User: Which surface of the fimbrial protein does this 64-residue minibinder cover?

Target: MKLRIALLAAICISSCASAYAQDTSADLQINGTVNNTESACALSLSSSALALKAVNVSALPAQGGDSVDVSHTDSLGIRMVGDKCKTTGLKFIGNTDKTEGNTLLNSLTADTSAKGVGVGVYNAYGHAIDFSQTLAPSWTVFNGNYAIYMRLVKLTGETPTMGDVQSSLTVQLENL

Starting binder: MIEELKIRLKKGDNIVEIDFIKDGDTLTIITEIITKKKSSAFLQKIDLKTGEIETRPLQGPPEQ

The two are predicted to dock like this:
């Protein structure tokens, strides 16, 4: 448990002091999973948690997209090392929206939490990650390093409201 | 011991990459088709002793 809960509470207090003016902010828990028992492809993530930049509700971009500018967006480094990485796919798992399937939903349900807001996840070229399919291994793309980019977005067909966002993402290796 | 052969065919901005990866009696073929707008990929996994083939789609790498 439980020191992390205390730290989150402290962060919330600070965020409330700076954010109650119209901002939406998010804490993202990131988990890595290895499904290869021989450990011939090792997964390393640059962080196990990200605090995404707060965004004014009126400035939230729409979810999805295929040319999103990720150059100033919070990122997660993903490193895969080992001979078996050539036959190891990368799968992203999370509680995604049902409309487009490309956005992590807010797990907070309090009346004061952000509504109609989620976490968009993108590759380096600004394409939303497809959570339904395992990413093919490619030595040209994965030259030992890969990155995904995350930002707060408004959900299609919903009116966003200010508040906190909390989501989780699992990055999983899959032996192909 | 892993043996690999990769073939890359390029015409303009379109790329087809086929990666043949042999590990023991398993031949894994990953085909990636990359265009300006999207990429796609699929897997063929062949048991060389039996000739049985598993085929499934994968998400392709980012386009260039």
């Amino acid at each position: 448990m439980k020191l992390r809960i205390a730290l989150l509470a402290a962060i919330c207090i600070s965020s409330c002091a700076s954010a109650y003016a119209q901002d939406t902010s998010a804490d993202l828990q990131i988990n890595g999973t290895v499904n290869n028992t021989e450990s011939a492809c090792a997964l390393s993530l640059s962080s196990s948690a990200l605090a995404l930049k707060a965004v004014n509700v009126s400035a939230l971009p729409a979810q999805g997209g295929d040319s999103v500018d990720v150059s100033h967006t919070d990122s997660l480094g993903i490193r895969m090392v080992g001979d078996k990485c050539k036959t190891t796919g990368l799968k992203f798992i999370g509680n995604t929206d049902k409309t487009e399937g490309n956005t992590l939903l807010n797990s907070l349900t309090a009346d004061t939490s952000a509504k109609g807001v989620g976490v968009g996840v993108y590759n380096a070229y600004g394409h939303a990650i497809d959570f339904s399919q395992t990413l093919a291994p490619s030595w040209t793309v994965f030259n030992g390093n890969y990155a995904i980019y995350m930002r707060l977005v408004k959900l299609t067909g919903e009116t966003p409201t200010m508040g906190d966002v909390q989501s989780s993402l699992t990055v999983q290796l899959e032996n192909l | 011991m892993i043996e690999e052969l990769k073939i890359r065919l390029k015409k303009g901005d379109n790329i087809v990459e086929i990666d043949f990866i042999k590990d023991g009696d398993t031949l894994t073929i990953i085909t990636e088709i990359i265009t300006k707008k999207k990429s796609s990929a699929f897997l063929q996994k062949i048991d060389l002793k039996t000739g049985e083939i598993e085929t499934r789609p994968l998400q392709g790498p980012p386009e260039q």

Advisor: It covers mostly loops, including the target's T134 to P137 stretch, along with a helical patch around K84 and K86 and the chain's end at E174 and L176. All structures and binding outcomes here come from computation, not measurement.

User: Call the best design so far the reference, beginning with this one. How does the design with L9F, E17Y and P61A compare in affinity?

Advisor: It is predicted to outperform the start and becomes the reference. The binder's P61 only grazes target L135, whereas A61 rests against it, and the pose shifts. Removing proline may let the loop settle closer. Binder strand positions 9 and 17 have no lasting target contact before or after, but the three swaps come together, so none earns sole credit.

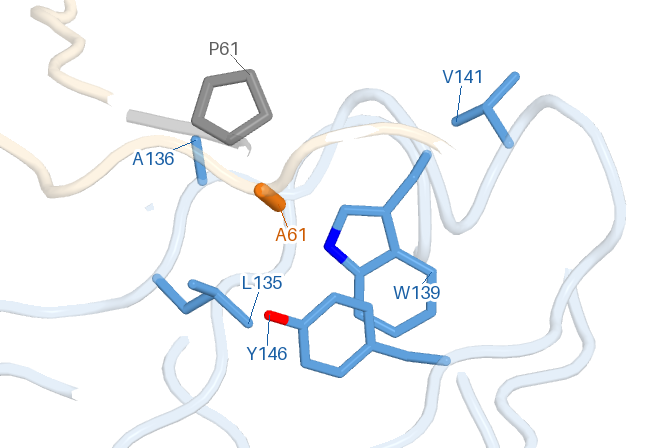
P61A near target L135, A136 and Y146, with the old side chain gray, the new one orange and target residues blue. These views use one predicted model apiece and draw its polar contacts as dashes; some don't hold up in repeat predictions, and the text doesn't count them.

User: Explain what R56E does to binding.

Advisor: It greatly impairs predicted binding. R56, on the binder's fifth strand, forms a salt bridge with target E174 and a hydrogen bond to target T134. With glutamate, no reliable placement emerges, plausibly because attraction to E174 turns into repulsion.

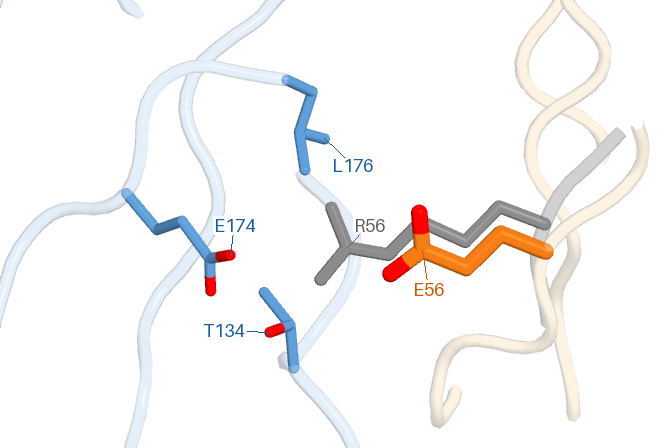
R56E beside target T134, E174 and L176.

User: Sort the design with I2W, K37N and R56L: stronger binder, weaker binder or no change.

Advisor: A much weaker binder, as modelled. In the reference, the binder's loop residue I2 lies against target D83 and K84, and its K37 backbone hydrogen-bonds to target H127. The new design has no dependable pose. Leucine cannot replace the polar bonds of R56, a likely cost, though the other swaps may contribute.

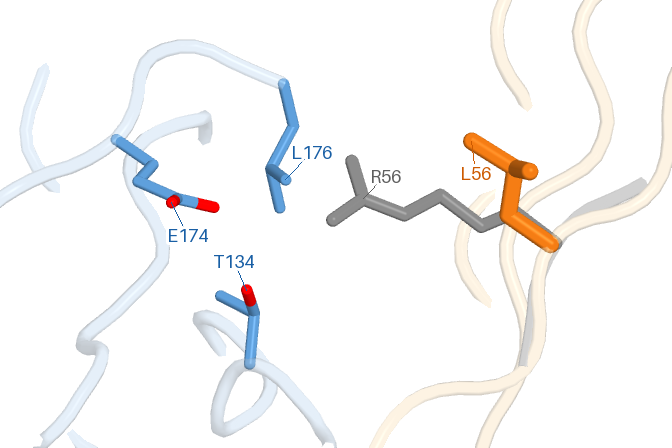
R56L with target T134, E174 and L176.

User: Does the E63S design bind less well than the reference, just as well or better?

Advisor: Less well, by prediction. E63, in the binder's tail, brushes target Y125 and F142, while serine brushes only Y125. Such faint contacts do not readily explain the drop.

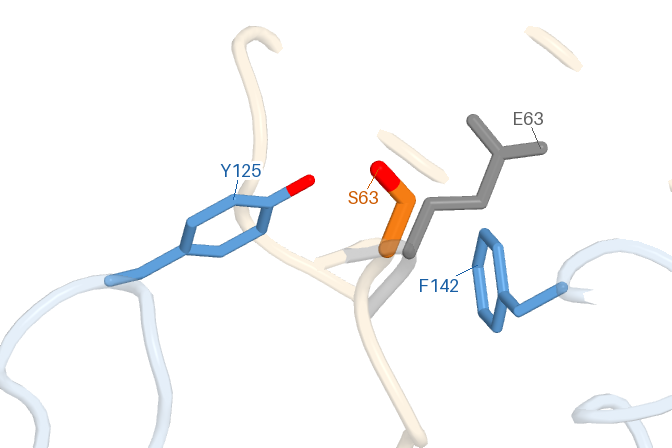
E63S near target Y125 and F142.

User: Would a design with E32F, I34S and Q59L outcompete the reference?

Advisor: No, it is expected to lose badly, and its placement is uncertain. On the reference's third strand, E32 hydrogen-bonds to target S138 and I34 skims target Y125. On the fifth, Q59 pairs backbone to backbone with target T134 and A136, while its side chain hydrogen-bonds to the backbone of target D130 and Q133. Phenylalanine and leucine cannot make side-chain hydrogen bonds, which may explain the combined loss.

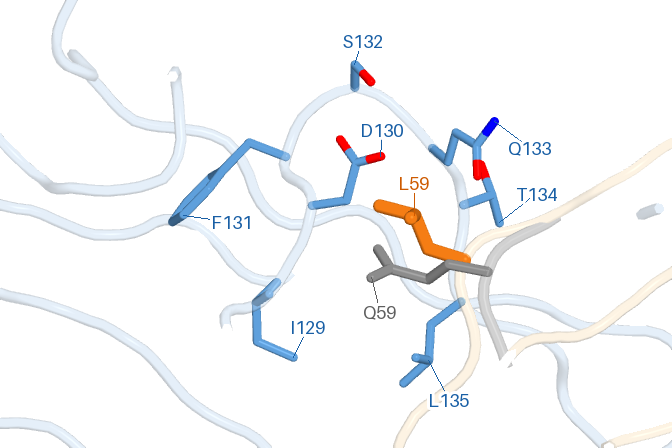
Q59L, laid onto the earlier design's pose, near target D130, Q133, T134 and L135.

User: Should I prioritize I2L, L58F and Q59A together when choosing binders to make?

Advisor: No, predicted binding falls sharply. The binder's L58, on strand five, nestles among target T134, A136 and L176, and phenylalanine may crowd that space. Alanine removes the amide of Q59, and I2L reshapes the side chain beside target D83 and K84. With three swaps and no trustworthy pose, the blame cannot be divided.

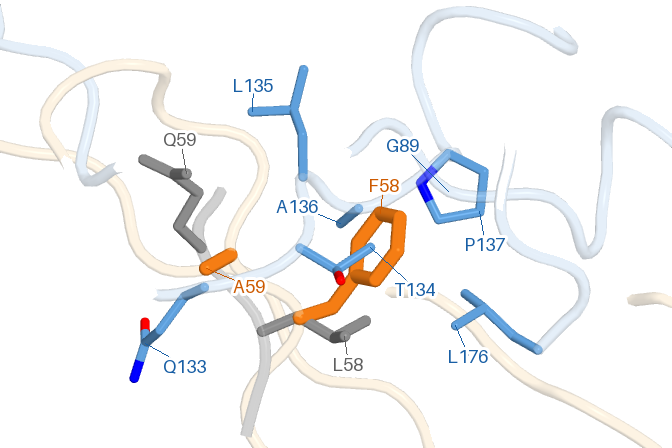
Q59A and L58F, laid onto the earlier design's pose, near target Q133, T134, A136 and L176.

User: How does the design with K38Y, L58N and Q59H compare with the reference?

Advisor: It falls far short in predicted affinity and finds no convincing pose. Asparagine puts a polar group where leucine meets target A136 and L176, and histidine may not reach the target backbone as glutamine does. The binder's loop residue K38 bonds to target H127 through its backbone, so the part played by tyrosine is unclear.

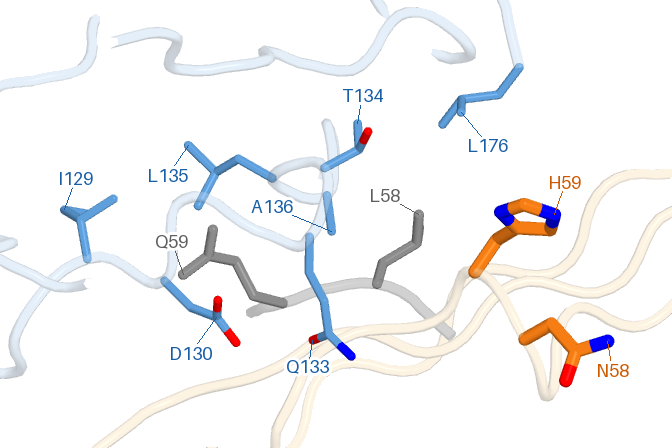
Q59H and L58N, laid onto the earlier design's pose, near target D130, Q133, A136 and L176.

User: What does Q44T do to binding?

Advisor: It greatly enhances predicted binding, and this design becomes the reference. Position 44, on the binder's fourth strand, makes no persistent target contact with either residue. Elsewhere, the binder's S39 gains a hydrogen bond to target N123. Threonine branches at its beta carbon and suits strands, so it may steady this region, an indirect effect that remains an inference.

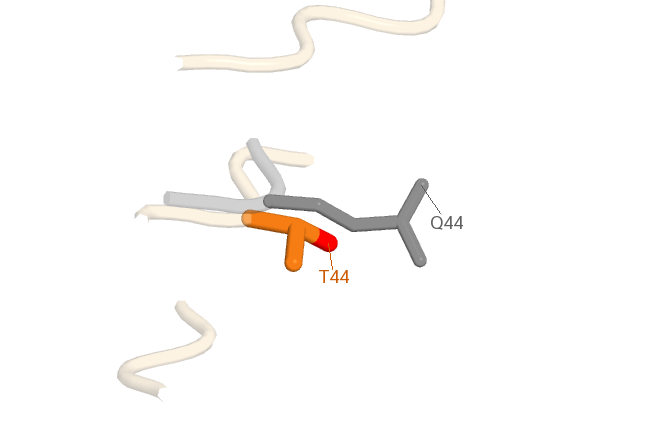
Q44T, with no target residue close enough to be drawn.

User: Is the design with R8K, D19N and E32N stronger, weaker or unchanged?

Advisor: Stronger in the predictions, so all three swaps carry forward. On the binder's first strand, K8 leans on target W139, where R8 has no stable contact. On the second, position 19 stays against W139 but sheds its charge. On the third, E32 touches target A136, whereas N32 hydrogen-bonds to the backbone of target P137. Neutral amides may suit this uncharged loop better than acids, though no swap is tested alone.

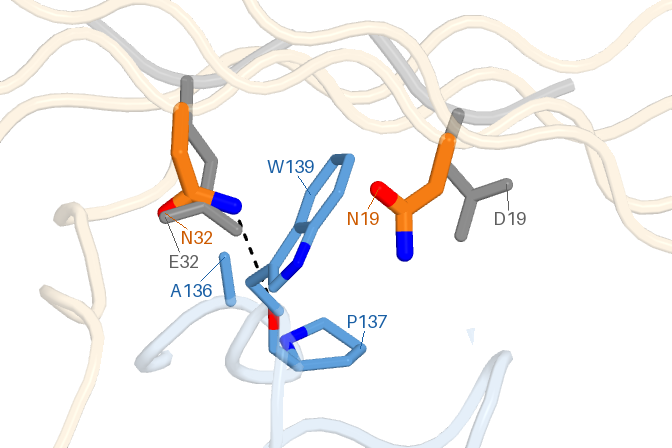
E32N and D19N beside target A136, P137 and W139.

User: With N19E, L58R and G60P, does the binder hold the target better, just as well or less well?

Advisor: Far less well, as computed, with no credible placement. N19E returns a charge beside target W139, and L58R brings a long, charged side chain to leucine's largely nonpolar site. G60P stiffens a binder loop that lightly touches target N123 and L135. Any of these could contribute.

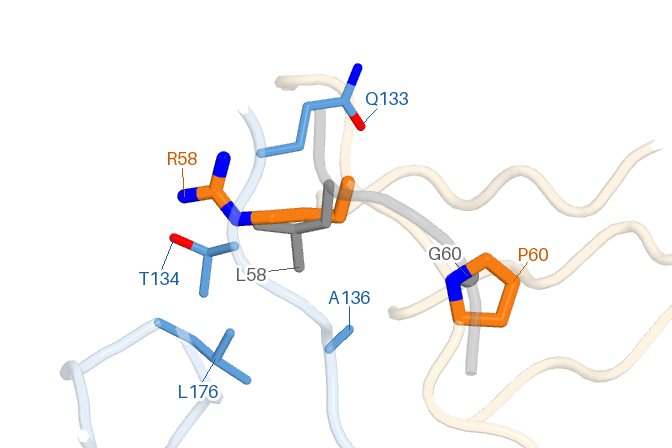
L58R and G60P with target Q133, T134, A136 and L176.

User: Would L58I alone outcompete the reference?

Advisor: No, the prediction is that it would lose. Leucine contacts target T134, A136 and L176, but isoleucine keeps only A136. The binder's R56 also loses its hydrogen bond to target T134, although its K36 backbone gains one to target S67. Since the two side chains are equal in size and similarly hydrophobic, shape appears to matter here.

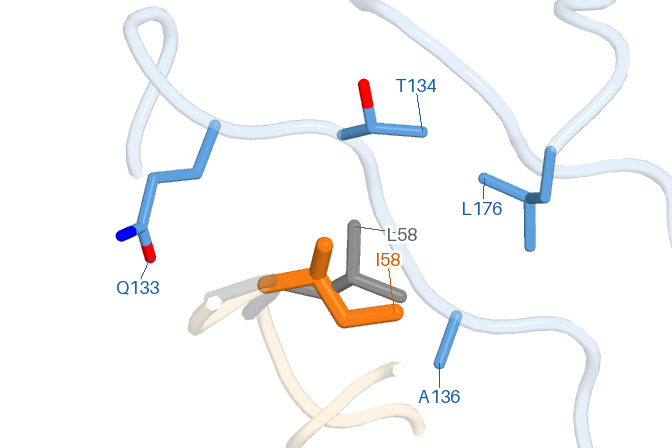
L58I among target T134, A136 and L176.

User: Does A61Y deserve priority?

Advisor: No, modelled binding falls. Tyrosine keeps alanine's contacts with target L135, S138 and Y146 and adds hydrogen bonds to the backbone of target N145 and Y146. The contacts therefore do not explain the loss. Fitting a large ring may strain the binder's loop.

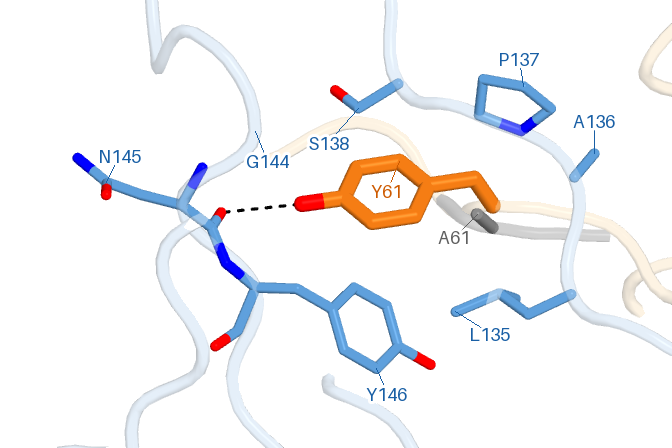
A61Y near target L135, S138, N145 and Y146.

User: How does affinity with Y17A, I18V and L43E compare with the reference?

Advisor: It is predicted to fall far short. On the binder's second strand, A17 still meets target W139 but offers much less surface than tyrosine, and V18 loses isoleucine's glancing touch there. On the fourth, E43 stays against target L176, setting a charge where leucine meets leucine. The binder's R56 also loses its bond to target T134. Poorer hydrophobic packing at either site is a plausible cause.

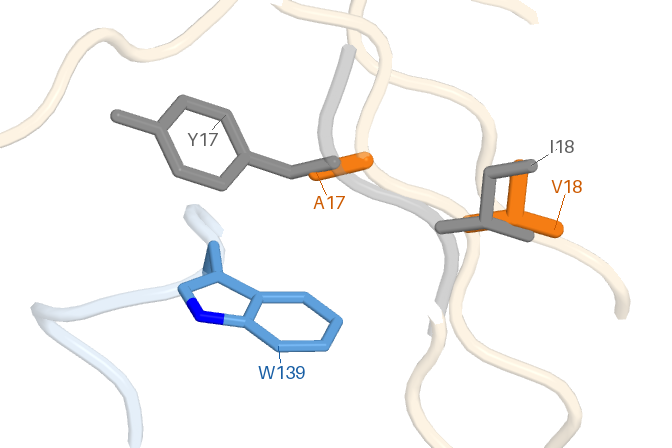
Y17A and I18V beside target W139.

User: Explain what K6H, K37D and L58I do together.

Advisor: They severely impair computed binding. K6, on the binder's first strand, lies along target W139 and hydrogen-bonds to its backbone, while H6 touches target F142 instead. Binder position 37 remains against target D66, now acid beside acid. The losses seen with L58I recur, including the bond from binder R56 to target T134. That swap alone costs less, suggesting that one or both of the others add harm.

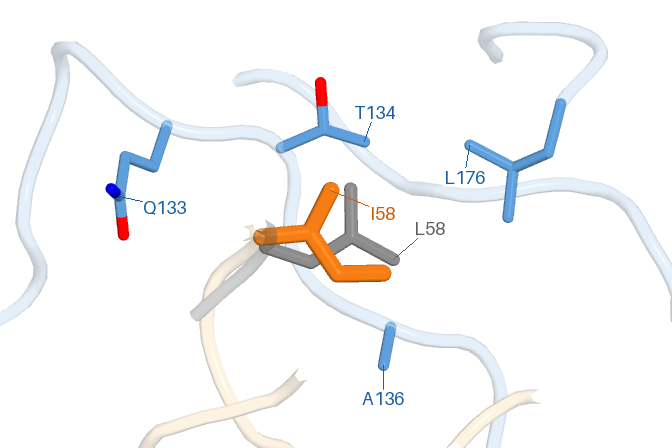
L58I with target Q133, T134, A136 and L176.

User: Where does the design with I2M, K36T and L58P belong: stronger, weaker or no change?

Advisor: Much weaker by prediction, with no well-defined pose. In the reference's loops, I2 rests on target D83 and the K36 backbone bonds to target H127. Proline lacks a backbone NH and could distort the fifth strand right beside its pairing with the target. That makes L58P a reasonable suspect, though it is not isolated.

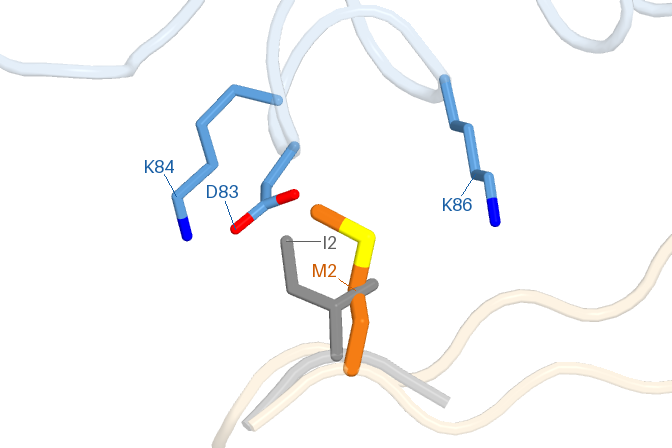
I2M near target D83, K84 and K86.

User: Does the design with I7V, G60R and Q64F bind less well than the reference, equally or better?

Advisor: Less well, as modelled. Binder position 7 skims target W139 either way, but the tail's contacts change. Where G60 and Q64 make only faint contact, R60 and the backbone of F64 hydrogen-bond to target H127, and F64 sits against target W139. The binder's Q59, A61 and P62 also gain packing. However, its I34, K36 and K37 lose their contacts with target Y125, H127 and D66, respectively. The tail may be displacing a more useful loop.

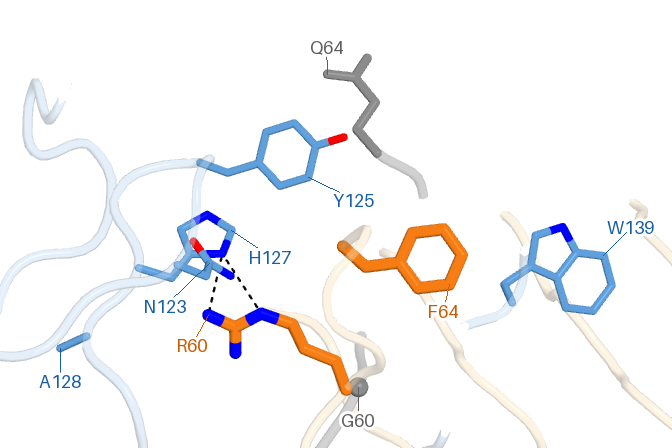
Q64F and G60R, with the old binder laid onto the new pose, near target Y125, H127 and W139.

User: Which design is best overall?

Advisor: The one carrying L9F, E17Y, P61A, Q44T, R8K, D19N and E32N. It is predicted to bind far better than the start, and its interface is modelled with confidence.

Final binder: MIEELKIKFKKGDNIVYINFIKDGDTLTIITNIITKKKSSAFLTKIDLKTGEIETRPLQGAPEQ

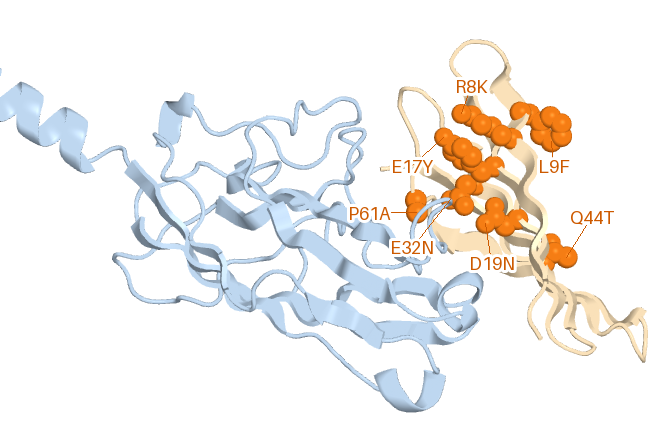
The whole final complex, with the target pale blue, the binder pale orange and side chains that differ from the start as orange spheres.

User: What does this target want from a binder?

Advisor: The predictions favor a fifth strand with positively charged R56 facing target E174, leucine at 58 among target T134, A136 and L176, and the Q59 amide bonding to target backbone. Single swaps support the first two, while Q59 changes only in combinations.

They also favor the binder's K6, K8, Y17 and N19 around target W139, its N32 by target P137 and its hydrophobic L43 against target L176, all on evidence from grouped swaps. Threonine is preferred at binder position 44 despite lacking direct contact, and small alanine at 61.

They disfavor an acid at binder position 56, even a conservative change at 58, tyrosine at 61 and serine at 63. Extra contacts from the tail do not by themselves improve predicted binding.